# A nanobody against precorrin-2 dehydrogenase

A helix-borne tryptophan marks this site on precorrin-2 dehydrogenase from Absicoccus porci, amid hydrophobic side chains, glutamates and polar loops.

Target, possibly one domain of the protein: MSYFSLMIDLDQKQVLIIGGQKTALRKAHQLKQFGADIHIISETICDQLRSYPYEIRSVKPSDICSRYDLIIAATNQREVNAWIAQMCKQERILVNVVDDPALCTFIFPAILKQDDVIVGIS

Starting nanobody: EVQLVESGGGVVQPGGSLRLSCAASGSSSDFLRMAWYRQAPGKQRELVALIYYSGNTESADSVKGRFTISRVNAKDTVYLQMNSLRPEDTALYYCYMTRIAGGKVVRYWGQGTLVTVSS

Modelled complex:
Amino acid sequence: MSYFSLMIDLDQKQVLIIGGQKTALRKAHQLKQFGADIHIISETICDQLRSYPYEIRSVKPSDICSRYDLIIAATNQREVNAWIAQMCKQERILVNVVDDPALCTFIFPAILKQDDVIVGIS
Amino acid sequence: EVQLVESGGGVVQPGGSLRLSCAASGSSSDFLRMAWYRQAPGKQRELVALIYYSGNTESADSVKGRFTISRVNAKDTVYLQMNSLRPEDTALYYCYMTRIAGGKVVRYWGQGTLVTVSS
């Protein structure tokens, strides 16, 4: 794998987060600060995530589609996350799998922001 | 609870054809993978053909060109068209499907349908 650093405009980008626990919440909060439109699918969803559009159910293959610019796999089931990553690669959708960098096609850098300067460190 | 119901097995002469079908009951859902496995007497169960949600397929070398797997997602149904059957294709054929339920990958097996190829 060879990562290249890019700065993308997240304003109004469609992001699907699959997962409803603390990690999903952290990702949702981070991306929302940059204007992303976030949608949640999970079997269980913590109270703080309910302020986003959400569905309480298991993810299904039809959810992995090009209407989303980015997909975050944040379940606690490695096999489910691996399947999400595989579908995203087939559909040419950028995917981040929480706590599994080998399955990611993009990663979240550490963000240092001071005034109008944003620095990503990976 | 999801149950897989196979049909289409039977007795056929060498060179003949059969079409197996398998439908998932009790659910209207998006299955990830559907497949047919077979087990001949005294042998291990082996994959015959596999079809992904996308429609992409894989087949065992021993059946390529003779067997065709297909699926109809709206019916939760998988088919195996078996042409140019040979005595070595005699086996119990099992339907297999996976889906995500309760947040986990769940695997289902059918009971099997017998295919006998003999004169």

All structures and binding changes here are computed, and none is confirmed by measurement. Numbering runs sequentially along each chain, and residues belong to the binder unless labelled as the target's. Each mutant is built from and compared with the reference, the best design so far.

## CDR3 and the edges of the site

Is p.Gly103Leu/p.Val105Lys worth synthesizing for tighter binding?

Prediction: No, it probably binds far worse. In the reference, the Gly103 backbone hydrogen-bonds to target Ser58, and Val105 rests against target Glu79. The mutant has no reliable bound structure, and neither swap can be blamed alone.

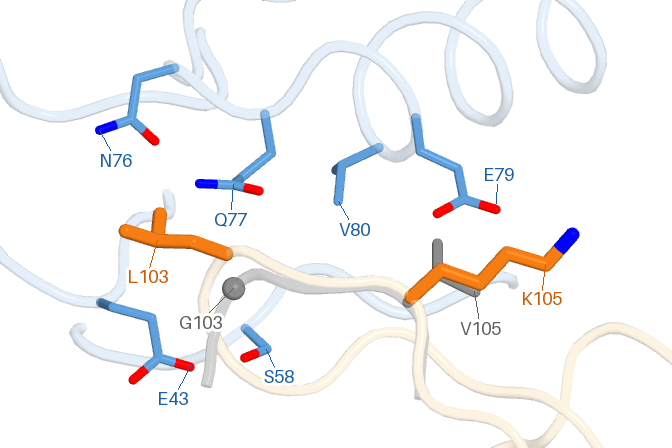
The p.Gly103Leu/p.Val105Lys swaps, old side chains gray and new ones orange, with target Ser58 and Glu79 among the blue residues. In every panel, a dashed line is a polar contact in that particular model; a bond that most other predictions lack is treated as absent in the text.

Would p.Phe31Tyr/p.Ser54Lys strengthen the binder's grip?

Prediction: Yes, modelled binding strengthens, and both swaps enter the reference. Ser54 has no steady partner, whereas Lys54 lies against target Met87 and forms a salt bridge with target Glu91. Position 31 only grazes target Pro61 either way, so the charge pair is a plausible explanation, though untested alone.

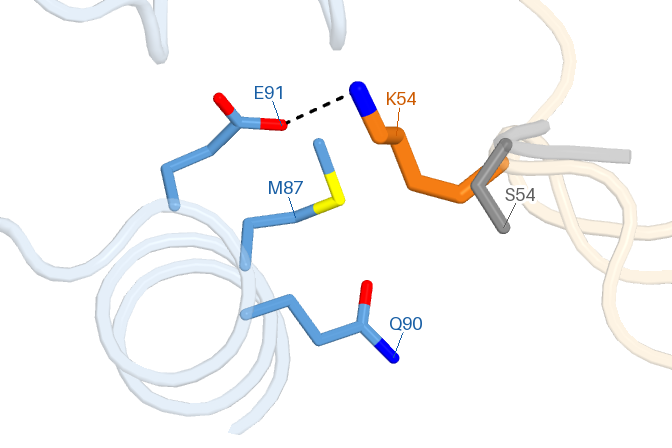
The p.Ser54Lys swap with target Met87, Gln90 and Glu91.

## Around target Trp83 and Pro61

If we introduce p.Leu32Trp/p.Ile100Leu, should the binder improve?

Prediction: No, expect no meaningful change. Leu32 touches target Pro61 and Trp83; the larger Trp32 adds target Val59, Lys60, Ile64, Ile84 and Met87. Leu100 keeps target Val80 and Trp83 but trades target Val59 for Ser58. Elsewhere, gains include Tyr52 against target Gln86, while Lys104 loses target Gln77. Broader contact brings no evident benefit, and the reference stays.

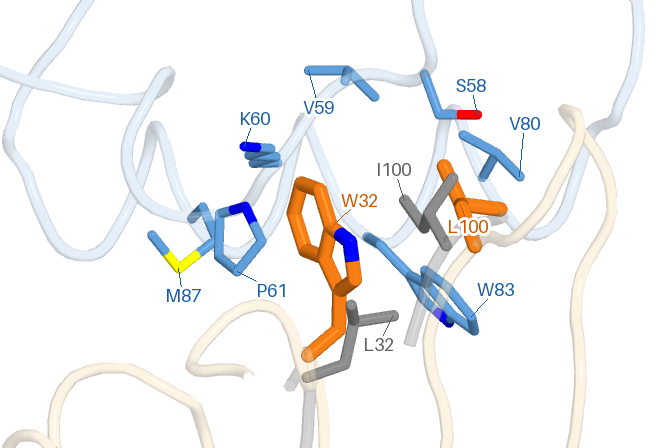
The p.Leu32Trp/p.Ile100Leu swaps with target Pro61, Val80 and Trp83.

How should p.Ile100Tyr/p.Arg107His rank against the reference?

Prediction: Far below, with no dependable placement. Ile100 sits against target Val59, Val80 and Trp83, and Arg107 pairs with target Glu79. Tyrosine may crowd that hydrophobic patch, while mostly neutral histidine would sustain a salt bridge poorly.

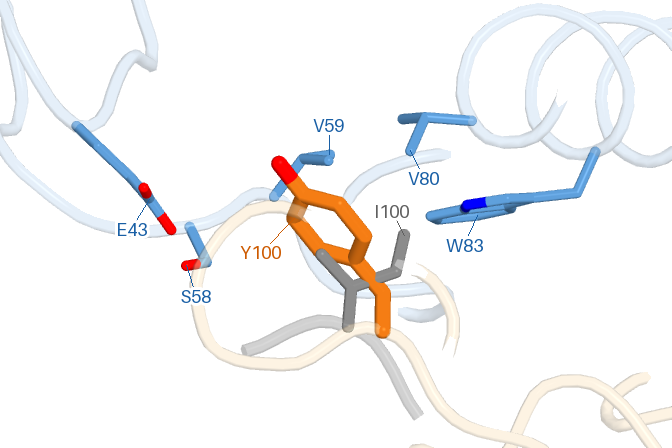
The p.Ile100Tyr swap with target Val59, Val80 and Trp83.

Is p.Asp30Val/p.Tyr53Asn worth making for tighter binding?

Prediction: No, expect much weaker binding. Asp30 meets target Lys60 and Pro61, and Tyr53 leans on that proline. The mutant's position is uncertain; losing an acid near lysine, or an aromatic ring against proline, could be responsible.

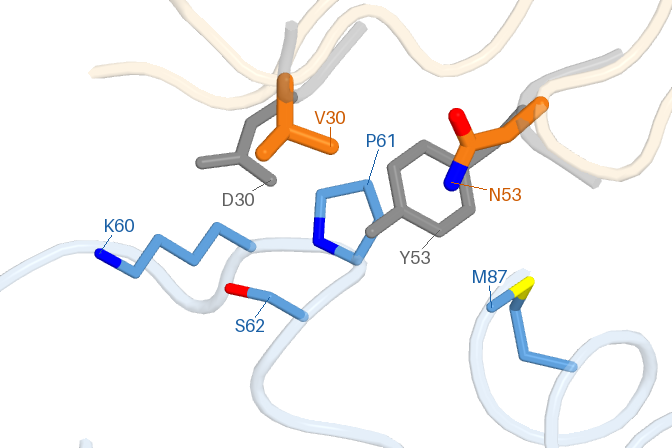
The p.Asp30Val/p.Tyr53Asn swaps with target Lys60 and Pro61.

Would p.Leu32Tyr/p.Ile100Leu tighten the grip?

Prediction: No, the computed grip weakens sharply. Both original residues touch target Trp83, and their replacements cannot be placed reliably. Leu100 is tolerated alongside Trp32, so the difference lies at position 32, though size alone cannot explain it, tryptophan being larger than tyrosine.

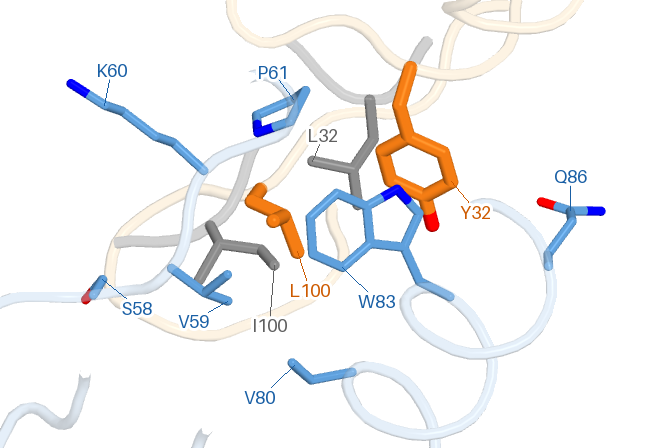
The p.Leu32Tyr/p.Ile100Leu swaps with target Pro61, Val80 and Trp83.

## The CDR3 glycines and neighbouring loops

Should we expect improvement from p.Lys54Glu/p.Gly102Asn?

Prediction: No, expect a steep decline, without a credible complex. Glu54 may repel target Glu91, which Lys54 attracts. Asparagine could also disturb the backbone hydrogen bond between Gly102 and target Ser58.

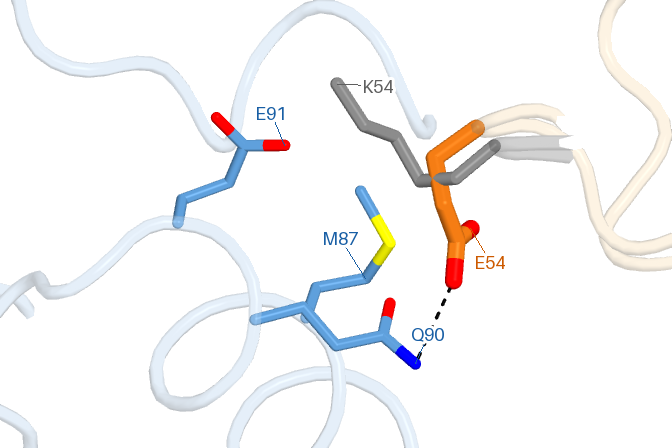
The p.Lys54Glu swap with target Met87, Gln90 and Glu91.

Where does p.Gly102Ala/p.Gly103Leu rank against the reference?

Prediction: Far below. In the reference, both glycine backbones hydrogen-bond to target Ser58, and Gly103 also reaches target Glu43. The mutant finds no clear fit, perhaps because glycine permits a turn or close approach that side chains obstruct.

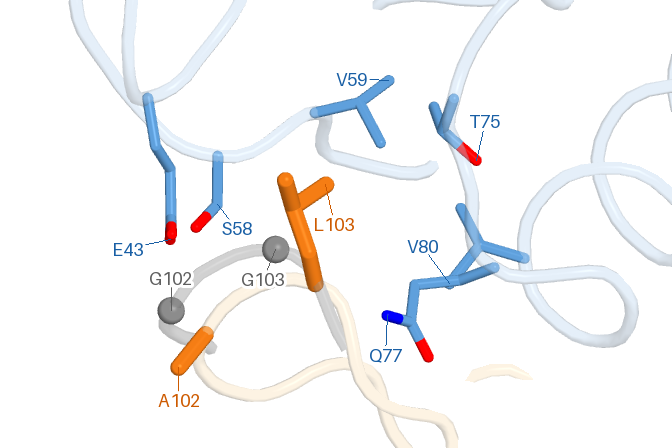
The p.Gly102Ala/p.Gly103Leu swaps with target Glu43 and Ser58.

Does p.Leu32Phe/p.Gly103Lys merit synthesis as a tighter binder?

Prediction: No, it probably binds far worse, and its contacts are unresolved. Rigid phenylalanine may suit target Pro61 and Trp83 less than leucine does, or lysine may disrupt the backbone bonds to target Glu43 and Ser58.

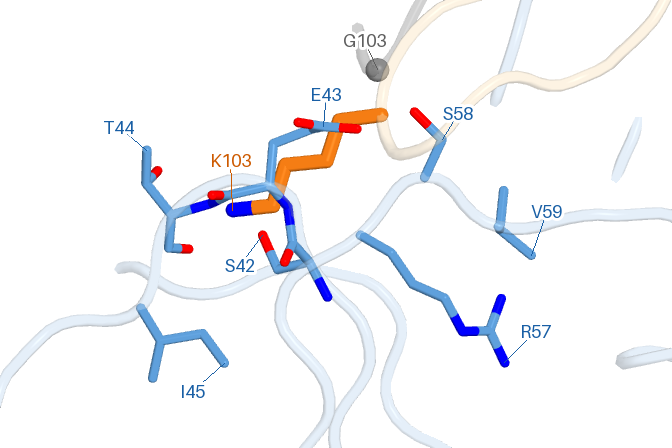
The p.Gly103Lys swap with target Glu43, Arg57 and Ser58.

Would p.Tyr53Ile/p.Gly103Pro strengthen binding?

Prediction: No, modelled binding weakens greatly, leaving no trustworthy arrangement. Isoleucine removes the ring against target Pro61. Proline restricts the backbone and lacks an amide hydrogen, which could break Gly103's bonds to target Glu43 and Ser58.

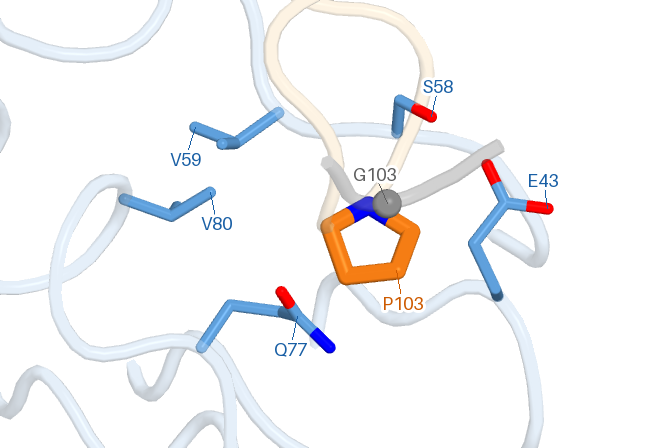
The p.Gly103Pro swap with target Glu43 and Ser58.

## The target's helices and adjoining loop

If we introduce p.Lys54Phe/p.Ile100Leu, should the binder improve?

Prediction: No, expect a large decline, with the docking uncertain. Phenylalanine cannot keep the salt bridge to target Glu91, and leucine may fit differently against target Trp83. The earlier tolerance of Leu100 could depend on Trp32, so either swap may contribute.

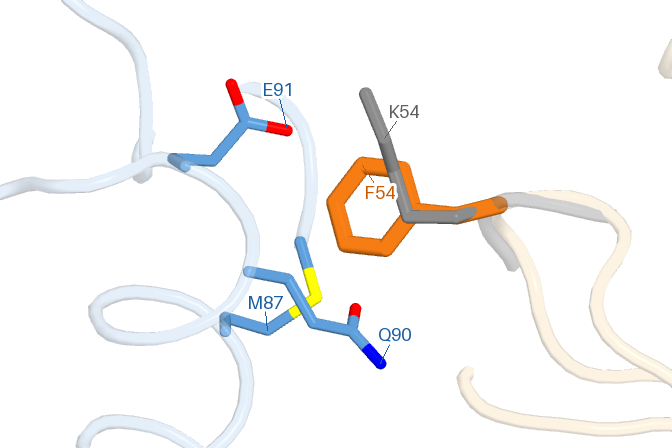
The p.Lys54Phe swap with target Met87, Gln90 and Glu91.

How should p.Leu32Tyr/p.Ala101Pro rank?

Prediction: Far below the reference, without a settled orientation. Tyrosine again puts a hydroxyl where Leu32 meets target Pro61 and Trp83. Ala101 only brushes target Ser58, but proline might bend the adjacent glycines out of position.

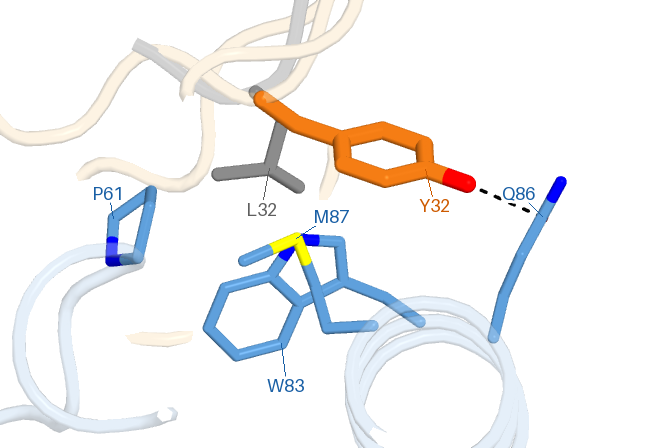
The p.Leu32Tyr swap with target Pro61 and Trp83.

Is p.Asp30Met/p.Ala101Arg worth synthesizing for higher affinity?

Prediction: No, expect far lower affinity. Asp30 lies against target Lys60 and Pro61, with Ala101 near target Ser58. Removing an acid and adding a base near that lysine may be unfavorable, though no reliable structure shows this.

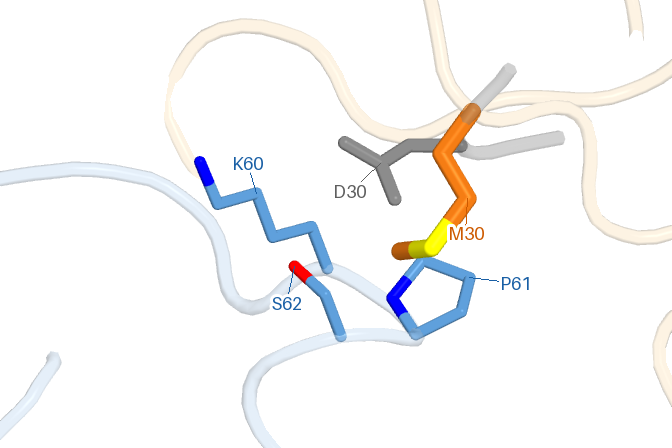
The p.Asp30Met swap with target Lys60, Pro61 and Ser62.

Would p.Leu32Met/p.Val105Asn improve the grip?

Prediction: No, the computed grip is much weaker. Leu32 contacts target Pro61 and Trp83, and Val105 contacts target Glu79. The new contacts are unknown, leaving the large effect of these modest swaps unexplained.

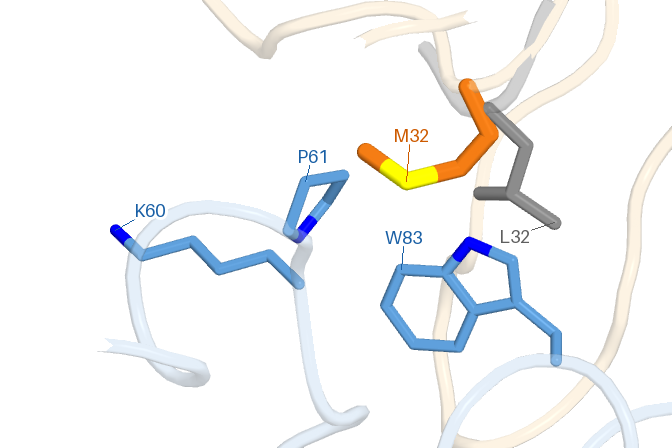
The p.Leu32Met swap with target Lys60, Pro61 and Trp83.

Should p.Val105His/p.Arg107Glu make a better binder?

Prediction: No, expect a severe decline, with no convincing complex. Both original residues engage target Glu79, valine by packing and arginine through a salt bridge. Glu107 could turn attraction into repulsion, although histidine's share cannot be separated.

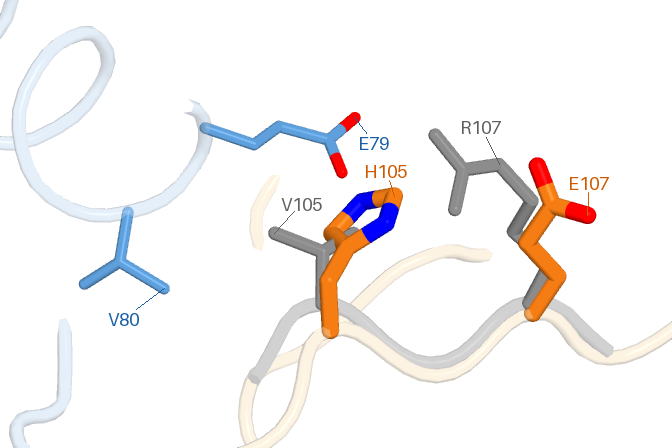
The p.Val105His/p.Arg107Glu swaps with target Glu79 and Val80.

## Along target Ser58 to Ser62

Where should p.Asp30Tyr/p.Leu32Ala rank?

Prediction: Far below the reference, and its placement is doubtful. Tyrosine removes the charge beside target Lys60, while alanine is probably too short to replace leucine against target Pro61 and Trp83.

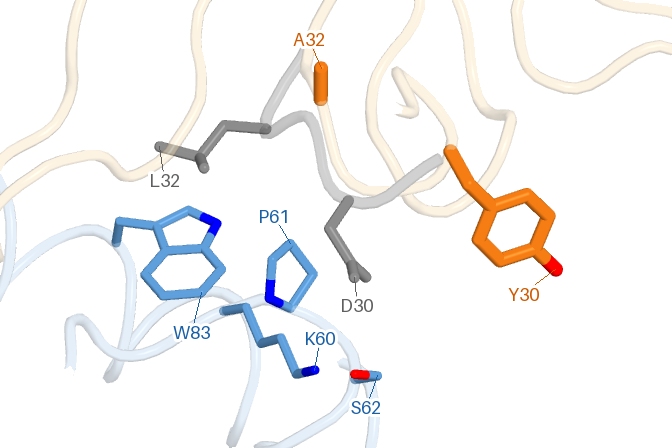
The p.Asp30Tyr/p.Leu32Ala swaps with target Lys60, Pro61 and Trp83.

Is p.Ser29Phe/p.Asp30Glu worth making for tighter binding?

Prediction: Yes, it is expected to bind far better and becomes the reference. Glu30 keeps aspartate's contacts with target Lys60 and Pro61 and adds hydrogen bonds to the backbone and side chain of target Ser62. Tyr52 gains target Gln86, while Lys54 leaves target Met87. Position 29 has no steady partner before or after, suggesting that glutamate's longer reach helps, though neither swap is isolated.

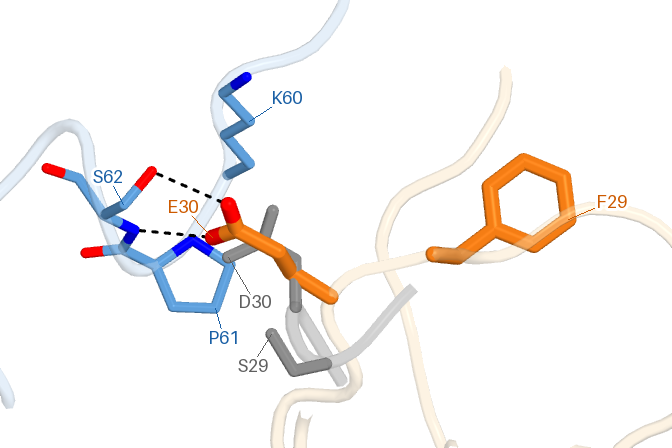
The p.Ser29Phe/p.Asp30Glu swaps with target Lys60, Pro61 and Ser62.

Would p.Tyr53Glu/p.Gly103Lys strengthen the grip?

Prediction: No, modelled binding falls sharply, with no dependable bound structure. Glutamate is probably a poor substitute for the ring against target Pro61, and lysine may distort the backbone that bonds to target Glu43 and Ser58.

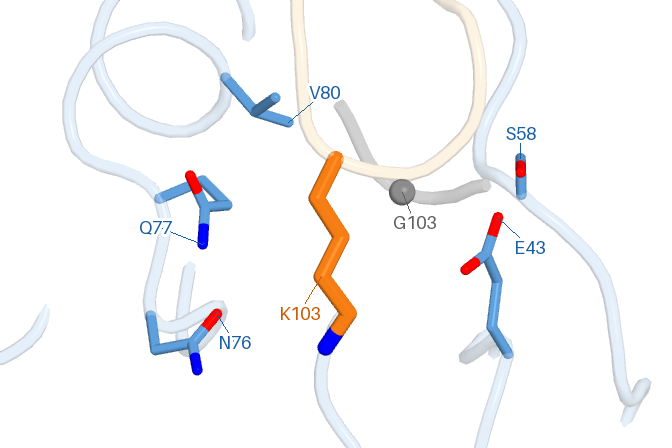
The p.Gly103Lys swap with target Glu43, Ser58 and Gln77.

## The whole interface

The best design carries p.Ser29Phe/p.Asp30Glu/p.Phe31Tyr/p.Ser54Lys. Its interface is confidently modelled, and it is predicted to bind far better than the start.

Final nanobody: EVQLVESGGGVVQPGGSLRLSCAASGSSFEYLRMAWYRQAPGKQRELVALIYYKGNTESADSVKGRFTISRVNAKDTVYLQMNSLRPEDTALYYCYMTRIAGGKVVRYWGQGTLVTVSS

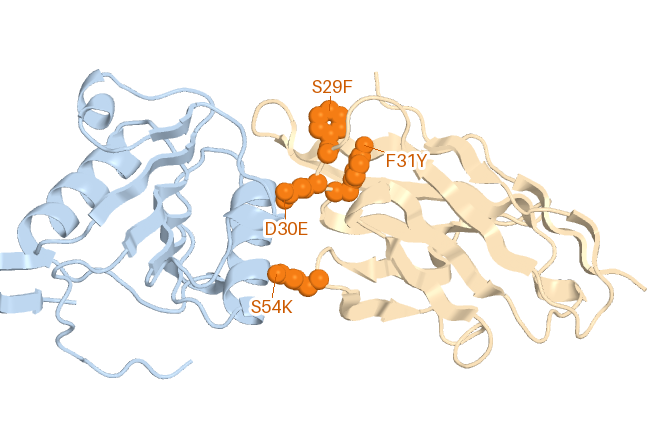
The final complex, target pale blue and binder pale orange, with side chains that differ from the start as orange spheres.

The predictions favor complementary polar groups: Glu30 reaching target Ser62, Lys54 facing target Glu91, and Arg107 facing target Glu79. For packing, they favor aliphatic Leu32 and Ile100 against target Trp83, aromatic Tyr53 against target Pro61, and Val105 beside target Glu79. Trp32 with Leu100 is tolerated without gain. Gly102 and Gly103 supply backbone hydrogen bonds to target Ser58, while Phe29 and Tyr31 have no clear interface role.

The predictions disfavor replacing those glycines or the ring at 53, removing or reversing the charges at 30, 54 and 107, and the other replacements tried at 32. Because every mutant combines two swaps, these preferences for single positions remain inferences.